Researcher: A glutamate sits at one end of a hydrophobic stretch of helix on type III pantothenate kinase, the target of this 65-residue minibinder.

The target sequence is: MLLVIDVGNTNTVMGIYRGESLVKDWRIRTERKTTEDEYNVIVTSLFAIGGIDSGAIRKTVISCVVPPMVTILDSFCRKYLGHIPQWVDARSYTRMPILMHNPSEVGADRIVNAVAAYHKYGKSLIIIDFGTATTFDVISEKGEYLGGAISPGIMIASEALFREASKLPRVEIFERPENVVGKDTIGGIKSGIIFGYAGLVDGIVGRMKEQMDTVPMVLATGGLAPLMANVARSIEKVESSLTLEGLRIISDSFE

The starting binder is: SHQEREIARLIAMTKEQAAKLPDHIKDFVFERIEDAMGTDKSNAEKIKELQQLLGAVETAVRARK

Computed backbone of the complex, before any changes:
Amino acid sequence: MLLVIDVGNTNTVMGIYRGESLVKDWRIRTERKTTEDEYNVIVTSLFAIGGIDSGAIRKTVISCVVPPMVTILDSFCRKYLGHIPQWVDARSYTRMPILMHNPSEVGADRIVNAVAAYHKYGKSLIIIDFGTATTFDVISEKGEYLGGAISPGIMIASEALFREASKLPRVEIFERPENVVGKDTIGGIKSGIIFGYAGLVDGIVGRMKEQMDTVPMVLATGGLAPLMANVARSIEKVESSLTLEGLRIISDSFE
Amino acid sequence: SHQEREIARLIAMTKEQAAKLPDHIKDFVFERIEDAMGTDKSNAEKIKELQQLLGAVETAVRARK
Repeated sequence: MLLVIDVGNTNTVMGIYRGESLVKDWRIRTERKTTEDEYNVIVTSLFAIGGIDSGAIRKTVISCVVPPMVTILDSFCRKYLGHIPQWVDARSYTRMPILMHNPSEVGADRIVNAVAAYHKYGKSLIIIDFGTATTFDVISEKGEYLGGAISPGIMIASEALFREASKLPRVEIFERPENVVGKDTIGGIKSGIIFGYAGLVDGIVGRMKEQMDTVPMVLATGGLAPLMANVARSIEKVESSLTLEGLRIISDSFE
Repeated sequence: SHQEREIARLIAMTKEQAAKLPDHIKDFVFERIEDAMGTDKSNAEKIKELQQLLGAVETAVRARK
């Protein structure tokens, strides 16, 4: 089996692949002050719940944007998995042309999503990631990264209202309101954030489509993608495992 | 039963050792123990998992010295 690890600044995502099939996945908080032995406690805990035998892991692929974790994960894989991890930098992936003025500026996470989505669908795409930021990535029918747009994340926008407006309460964003006209402050905030971001998504997607020669497939990923797919008309499909799949595909290209 | 007493012993030992680790590791271990006790797994399977977890926790505690 293949272990894939995506270490982000806030969260770490792990997946177990048997061939091309994702068997198990987990999302945990990134902790910078963790030894390799402590990391093994975390992994042992996850594998036991998932019914995964660590001895069955033959290869580990890691993408890591957190420098302190590189040494720890290298030591963990050597000591407890019995192999050297393969380090993946999606920016070194040459099979997807990046048609930006400065291609090195494109975040690795955006490239990973584009690679996975194009590999799966083989057509022009608009990929929306509802993460820390709300990102839009445009892929040509030929599999070229054309560019995109970056907006504040939904949770950033919600938190900004609470922090900057002294009389507005903190609001949890996990379900759509019944009505767009809120009848209390909380309902008004939820409506403005959820339906407002639906409008933001549909507006940007509509303008991007006008600039494209082909009709793109519109995909959404990220934790809030299922919620937003229910309110944004332009979202056609939710893809939850895009990052792990992209890392698997990119790692296979280096064999 | 004998297996139930062994489970209780392993939980106590694992929690005691995990308390010597940083809070985020300790909390992760405590959550794992709760999840294991809530499953339909046999007592033999629970014992095996707890022994593996205890071994990993003890190794991490020794490395801190």

How do they meet?

Modeller: That glutamate is E38. The binder's second and third helices lie against the target helix carrying it, from D37 to I49. All structures and effects on binding here are computed rather than measured, and may be mistaken. Each step alters the incumbent, the best design so far, and is judged against it.

Researcher: What does F28L do in the binder's second helix?

Modeller: It makes the design less likely to bind, by the model. The phenylalanine rests against the target's I28, I42, S45 and L46, and with leucine the binder has no reliable placement. Leucine is still hydrophobic, but probably too small to cover this patch.

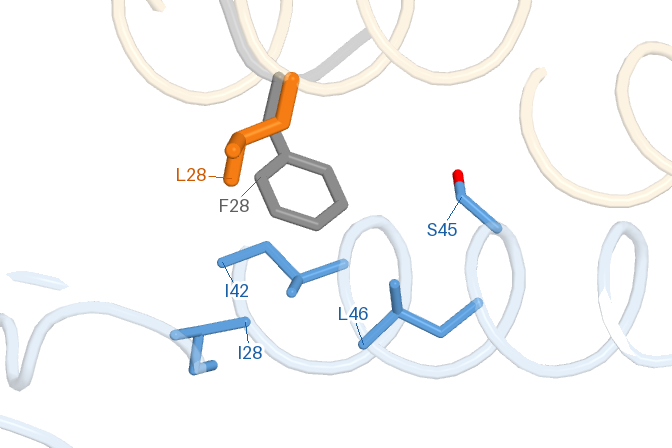
F28L is shown with the old side chain in gray, the new one in orange, and target residues I28, I42, S45 and L46 in blue. Each close-up shows one of several predicted models, with close polar atoms joined by dashes; the text counts only contacts that most of the models share.

Researcher: And I25R, a turn earlier?

Modeller: Binding is predicted to be less likely. The isoleucine nestles among the target's E38, V41 and I42, while the variant's position is uncertain. Arginine could in principle pair with E38, but burying its charge beside two hydrophobic residues may cost more.

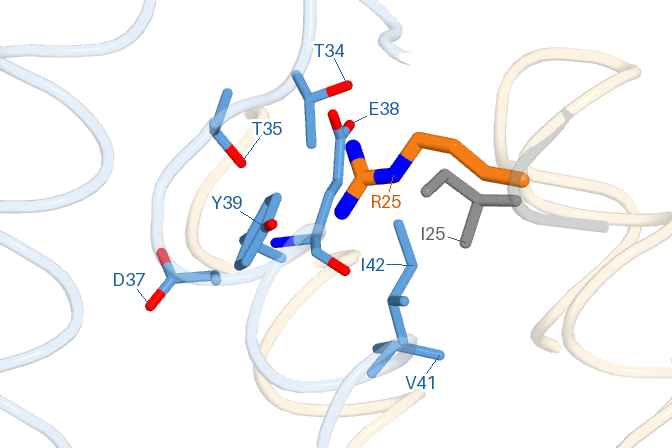
I25R is overlaid on the earlier pose, near target E38, V41 and I42.

Researcher: What about A63L, at the end of the third helix?

Modeller: The model rates it less likely to bind. Alanine lies against the target's D37, and no convincing complex forms with leucine. A larger greasy group may fit poorly beside that carboxylate.

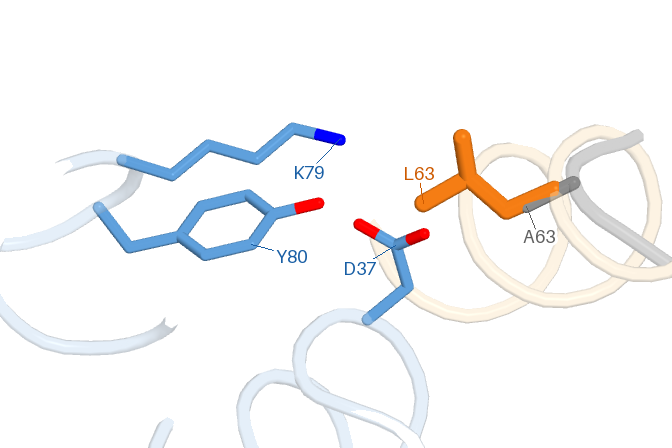
A63L is laid onto the earlier pose beside target D37, K79 and Y80.

Researcher: How does L53H fare, midway along that helix?

Modeller: This substitution lowers the predicted chance of binding. Leucine only grazes the target's V41, T44 and S45, yet the histidine variant cannot be placed with confidence. Perhaps a polar ring disturbs the binder's own packing, though such light contacts do not settle it.

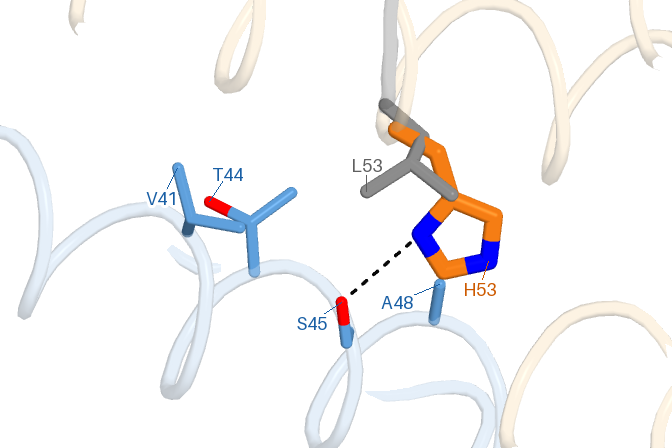
L53H appears with target V41, T44, S45 and A48.

Researcher: And P22R, in the loop before the second helix?

Modeller: Less likely to bind, by the model. Proline leans on the target's E38. Arginine would seem to complement that acid, but it yields no dependable arrangement, so the contacts leave the result unexplained.

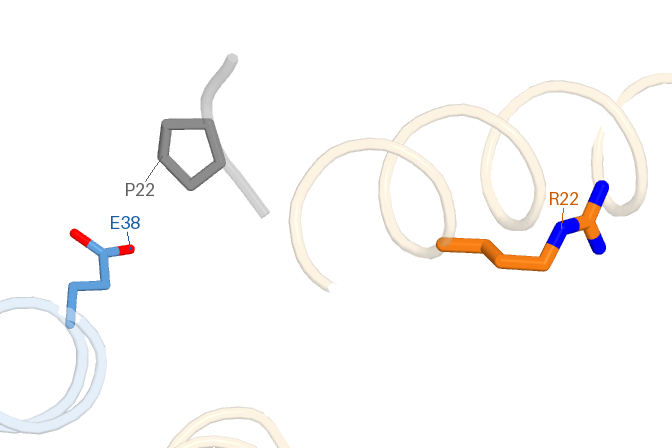
P22R is superimposed on the earlier pose next to target E38.

Researcher: Suppose H24R in the second helix comes with A56S in the third.

Modeller: The pair is predicted to be less likely to bind. Histidine touches the target's E31 and hydrogen-bonds to T34, while alanine sits against its V41 and T44. The variant has no clear binding position. Losing the histidine's geometry or putting a hydroxyl beside valine could each hurt, and this step cannot separate them.

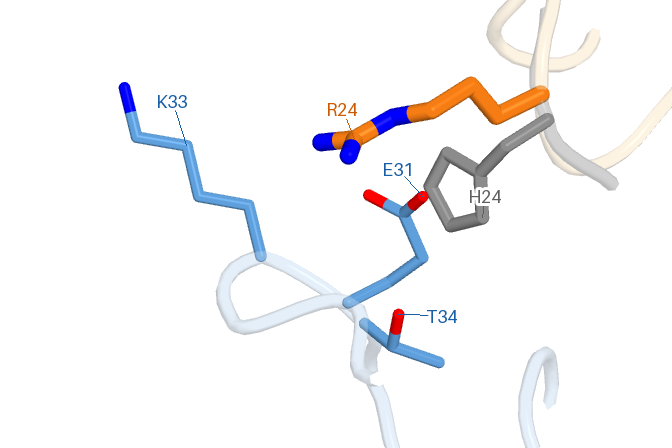
H24R is set on the earlier pose with target E31, K33 and T34.

Researcher: What of Q52H with A56F, both in the third helix?

Modeller: Together they make binding less likely in the model. Glutamine just brushes the target's T44, whereas alanine fits against V41 and T44. No trustworthy complex emerges afterward. Crowding by phenylalanine is plausible, but the histidine may contribute. The starting design remains the incumbent.

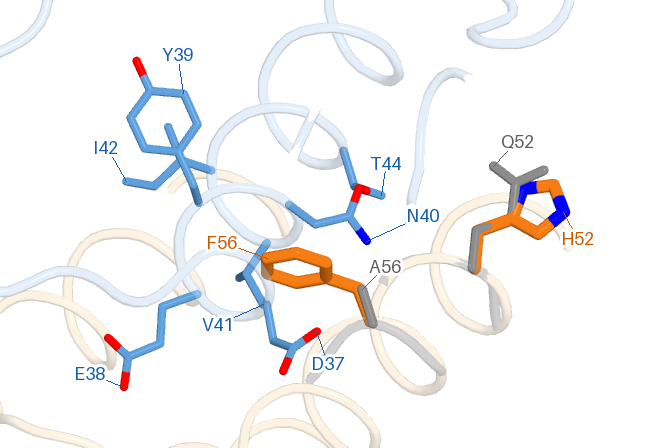
Q52H and A56F are overlaid on the earlier pose, near target N40, V41 and T44.

Researcher: Back in the loop, what does P22K give?

Modeller: A design more likely to bind, by the model, and it becomes the incumbent. Lysine keeps the contact with the target's E38, adds a salt bridge to it, and hydrogen-bonds to the backbone of target K33. These gains seem to outweigh the binder's A60 losing touch with E38. Since arginine fares worse than proline, lysine's shape and reach probably matter along with its charge.

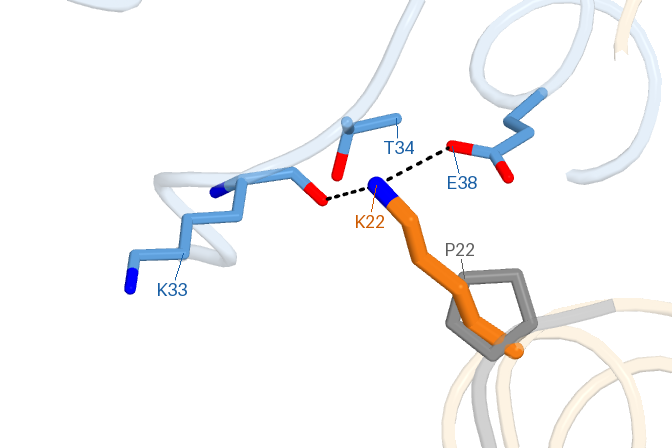
P22K is shown with target K33, T34 and E38.

Researcher: And K22E at the same position?

Modeller: The predicted likelihood of binding falls. Lysine's salt bridge and backbone hydrogen bond give way to an unresolved complex. Glutamate can supply neither interaction, and presumably repels the target's E38.

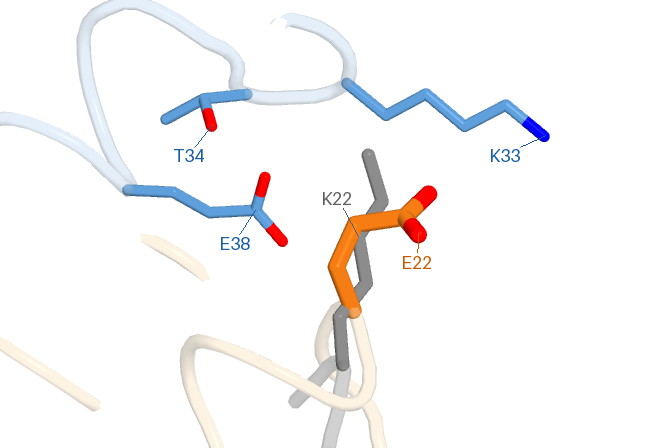
K22E appears beside target K33, T34 and E38.

Researcher: What about K22G?

Modeller: It comes out less likely to bind than the lysine design. Glycine makes no lasting contact with the target. The binder's A60 regains target E38, but its F28 loses target I28. With no repelling charge introduced, this suggests that lysine's own interactions are useful, although a floppier loop could also cost something.

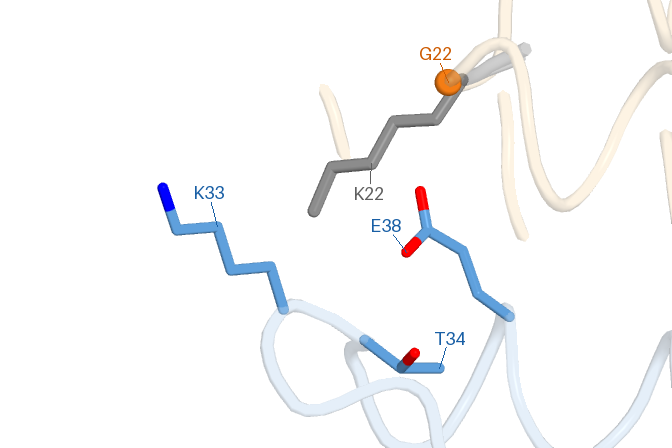
K22G is drawn with target K33, T34 and E38.

Researcher: How does V57W do in the third helix?

Modeller: It is far less likely to bind, by the model. Valine meets the target's V41 in a compact hydrophobic contact, and the tryptophan variant finds no reliable fit. The large ring probably holds the helices apart.

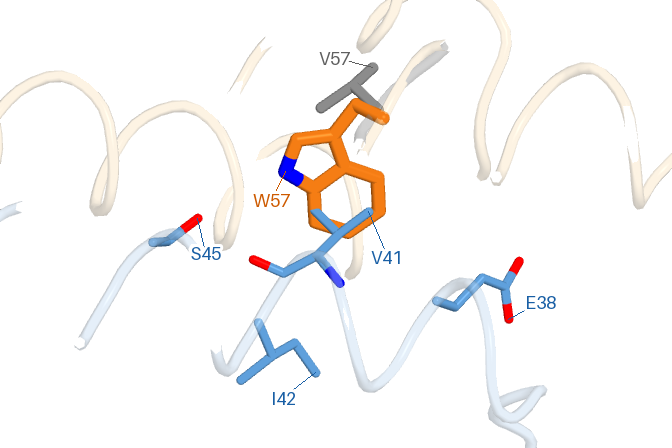
V57W is laid onto the earlier pose among target E38, V41, I42 and S45.

Researcher: And A60Y, a turn further on?

Modeller: Predicted binding becomes much less likely. Alanine sits against the target's D37, and with tyrosine the binder's placement is doubtful. There may be room for little more than a methyl group.

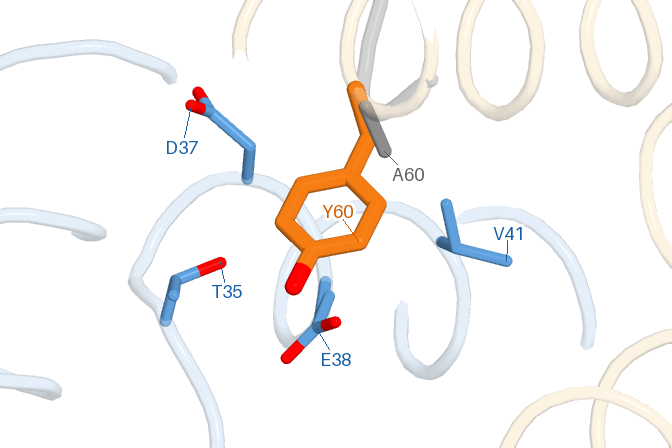
A60Y is superimposed on the earlier pose by target T35, D37, E38 and V41.

Researcher: What happens with R32F in the second helix?

Modeller: The model makes it far less likely to bind. Arginine lies along the target's S45 and I49, whereas phenylalanine gives no settled complex. A rigid ring may be unable to follow the path of that flexible chain.

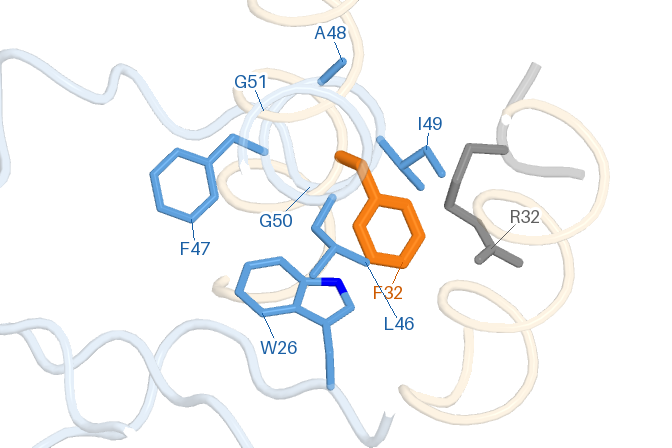
R32F is set on the earlier pose near target L46, A48 and I49.

Researcher: And R32L?

Modeller: That is also much less likely to bind, according to the prediction, with no credible arrangement replacing the contacts to target S45 and I49. Both hydrophobic substitutions fare badly, so arginine's length or charged tip may matter, even without a salt bridge to the target.

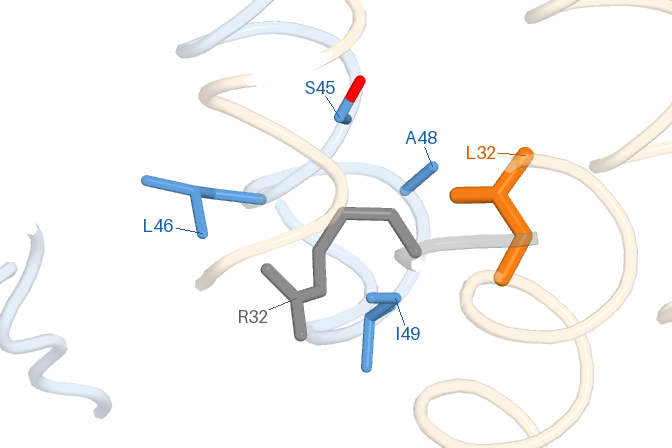
R32L is overlaid on the earlier pose with target S45, L46, A48 and I49.

Researcher: What does A36L do, further along that helix?

Modeller: It makes the design far more likely to bind, by the model, and joins K22 in the incumbent. Alanine skims the target's I49, and leucine only skims A48 and I49. Nearby, the binder's D35 and K41 settle against target I49, while K41 gives up its hydrogen bond to the backbone of target A48. Leucine may help seat this whole region, since its direct contacts hardly explain so large an effect.

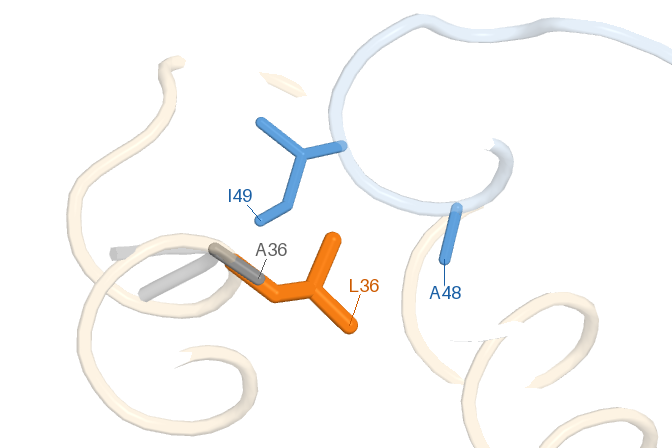
A36L is shown beside target A48 and I49.

Researcher: How about T59W in the third helix?

Modeller: The modelled chance of binding drops sharply. Threonine scarcely reaches the target's D37 and Y80, while tryptophan presses on Y80 and hydrogen-bonds to it. However, binder K41 loses target I49, binder L53 loses target T44, and binder A63 loses target D37. The local gain appears to come at the expense of fit along the helix.

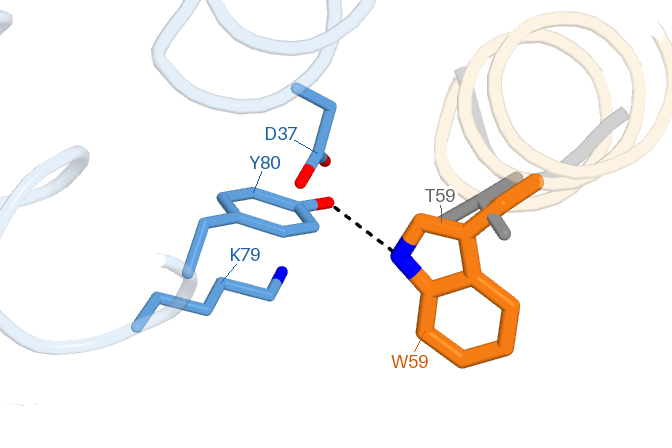
T59W appears with target D37, K79 and Y80.

Researcher: What if F28L is combined with E49D, in the binder's third helix?

Modeller: That design is far less likely to bind, by the model. Aspartate keeps glutamate's contact with target A48, but leucine retains only target I42 from the ring's patch. The binder's R32 and K41 both come off target I49, though K41 recovers its hydrogen bond to the A48 backbone. F28L is unfavorable alone in the starting design, so it probably contributes here, while the share of E49D is unknown.

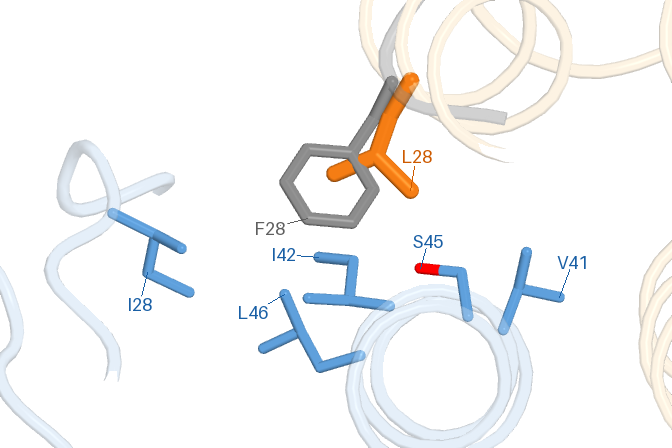
F28L is drawn among target I28, V41, I42, S45 and L46.

Researcher: And E49I with L53M, both in the third helix?

Modeller: This pair is predicted to be more likely to bind, and both substitutions enter the incumbent. The new isoleucine reaches the target's I49 as well as A48, a nonpolar surface that plausibly suits it better than glutamate. Methionine keeps leucine's contact with target S45 but loses T44. The binder's K22, L36 and Q52 gain packing against target K33, I49 and A48, respectively. Meanwhile binder F28 leaves target I28 and S45, and binder D35 leaves target I49. Neither substitution can be credited alone.

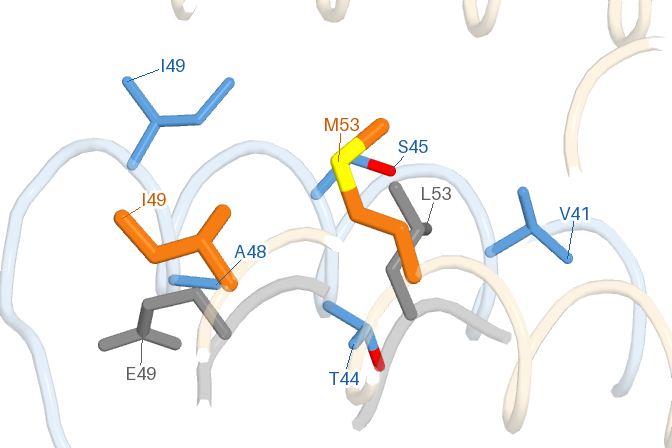
E49I and L53M are shown with target V41, T44, S45, A48 and I49.

Researcher: Which design ranks highest overall?

Modeller: The one carrying P22K, A36L, E49I and L53M. By the model it is far more likely to bind than the start, and its interface is predicted with confidence.

Its sequence is: SHQEREIARLIAMTKEQAAKLKDHIKDFVFERIEDLMGTDKSNAEKIKILQQMLGAVETAVRARK

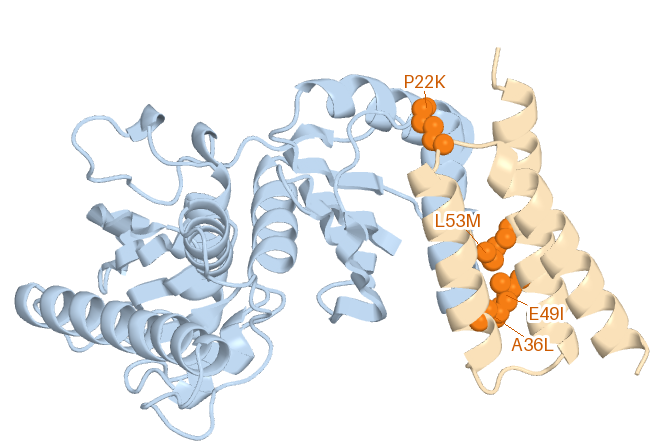
The whole final complex has the target in pale blue and the binder in pale orange, with the side chains changed by P22K, A36L, E49I and L53M as orange spheres.

Researcher: So what does this target want from a binder?

Modeller: The predictions favor a hydrophobic center, with binder I25 against target V41 and I42, and the aromatic F28 over target I42 and L46. At the polar end, they favor lysine at binder position 22 to pair with target E38, alongside a retained H24 that hydrogen-bonds to target T34. At the other end, they favor covering target S45, A48 and I49 with the binder's long R32, its L36, and its I49 and M53 taken as a pair.

Where the third helix passes target D37 and V41, the preferred design keeps small side chains: A56, V57, A60 and A63, though position 56 is only ever changed with another. The predictions argue against added bulk there or at binder position 59, even when it brings a new hydrogen bond. They also disfavor arginine at 25, histidine at 53, leucine in place of F28, hydrophobic replacements for R32, and treating arginine as interchangeable with lysine at 22.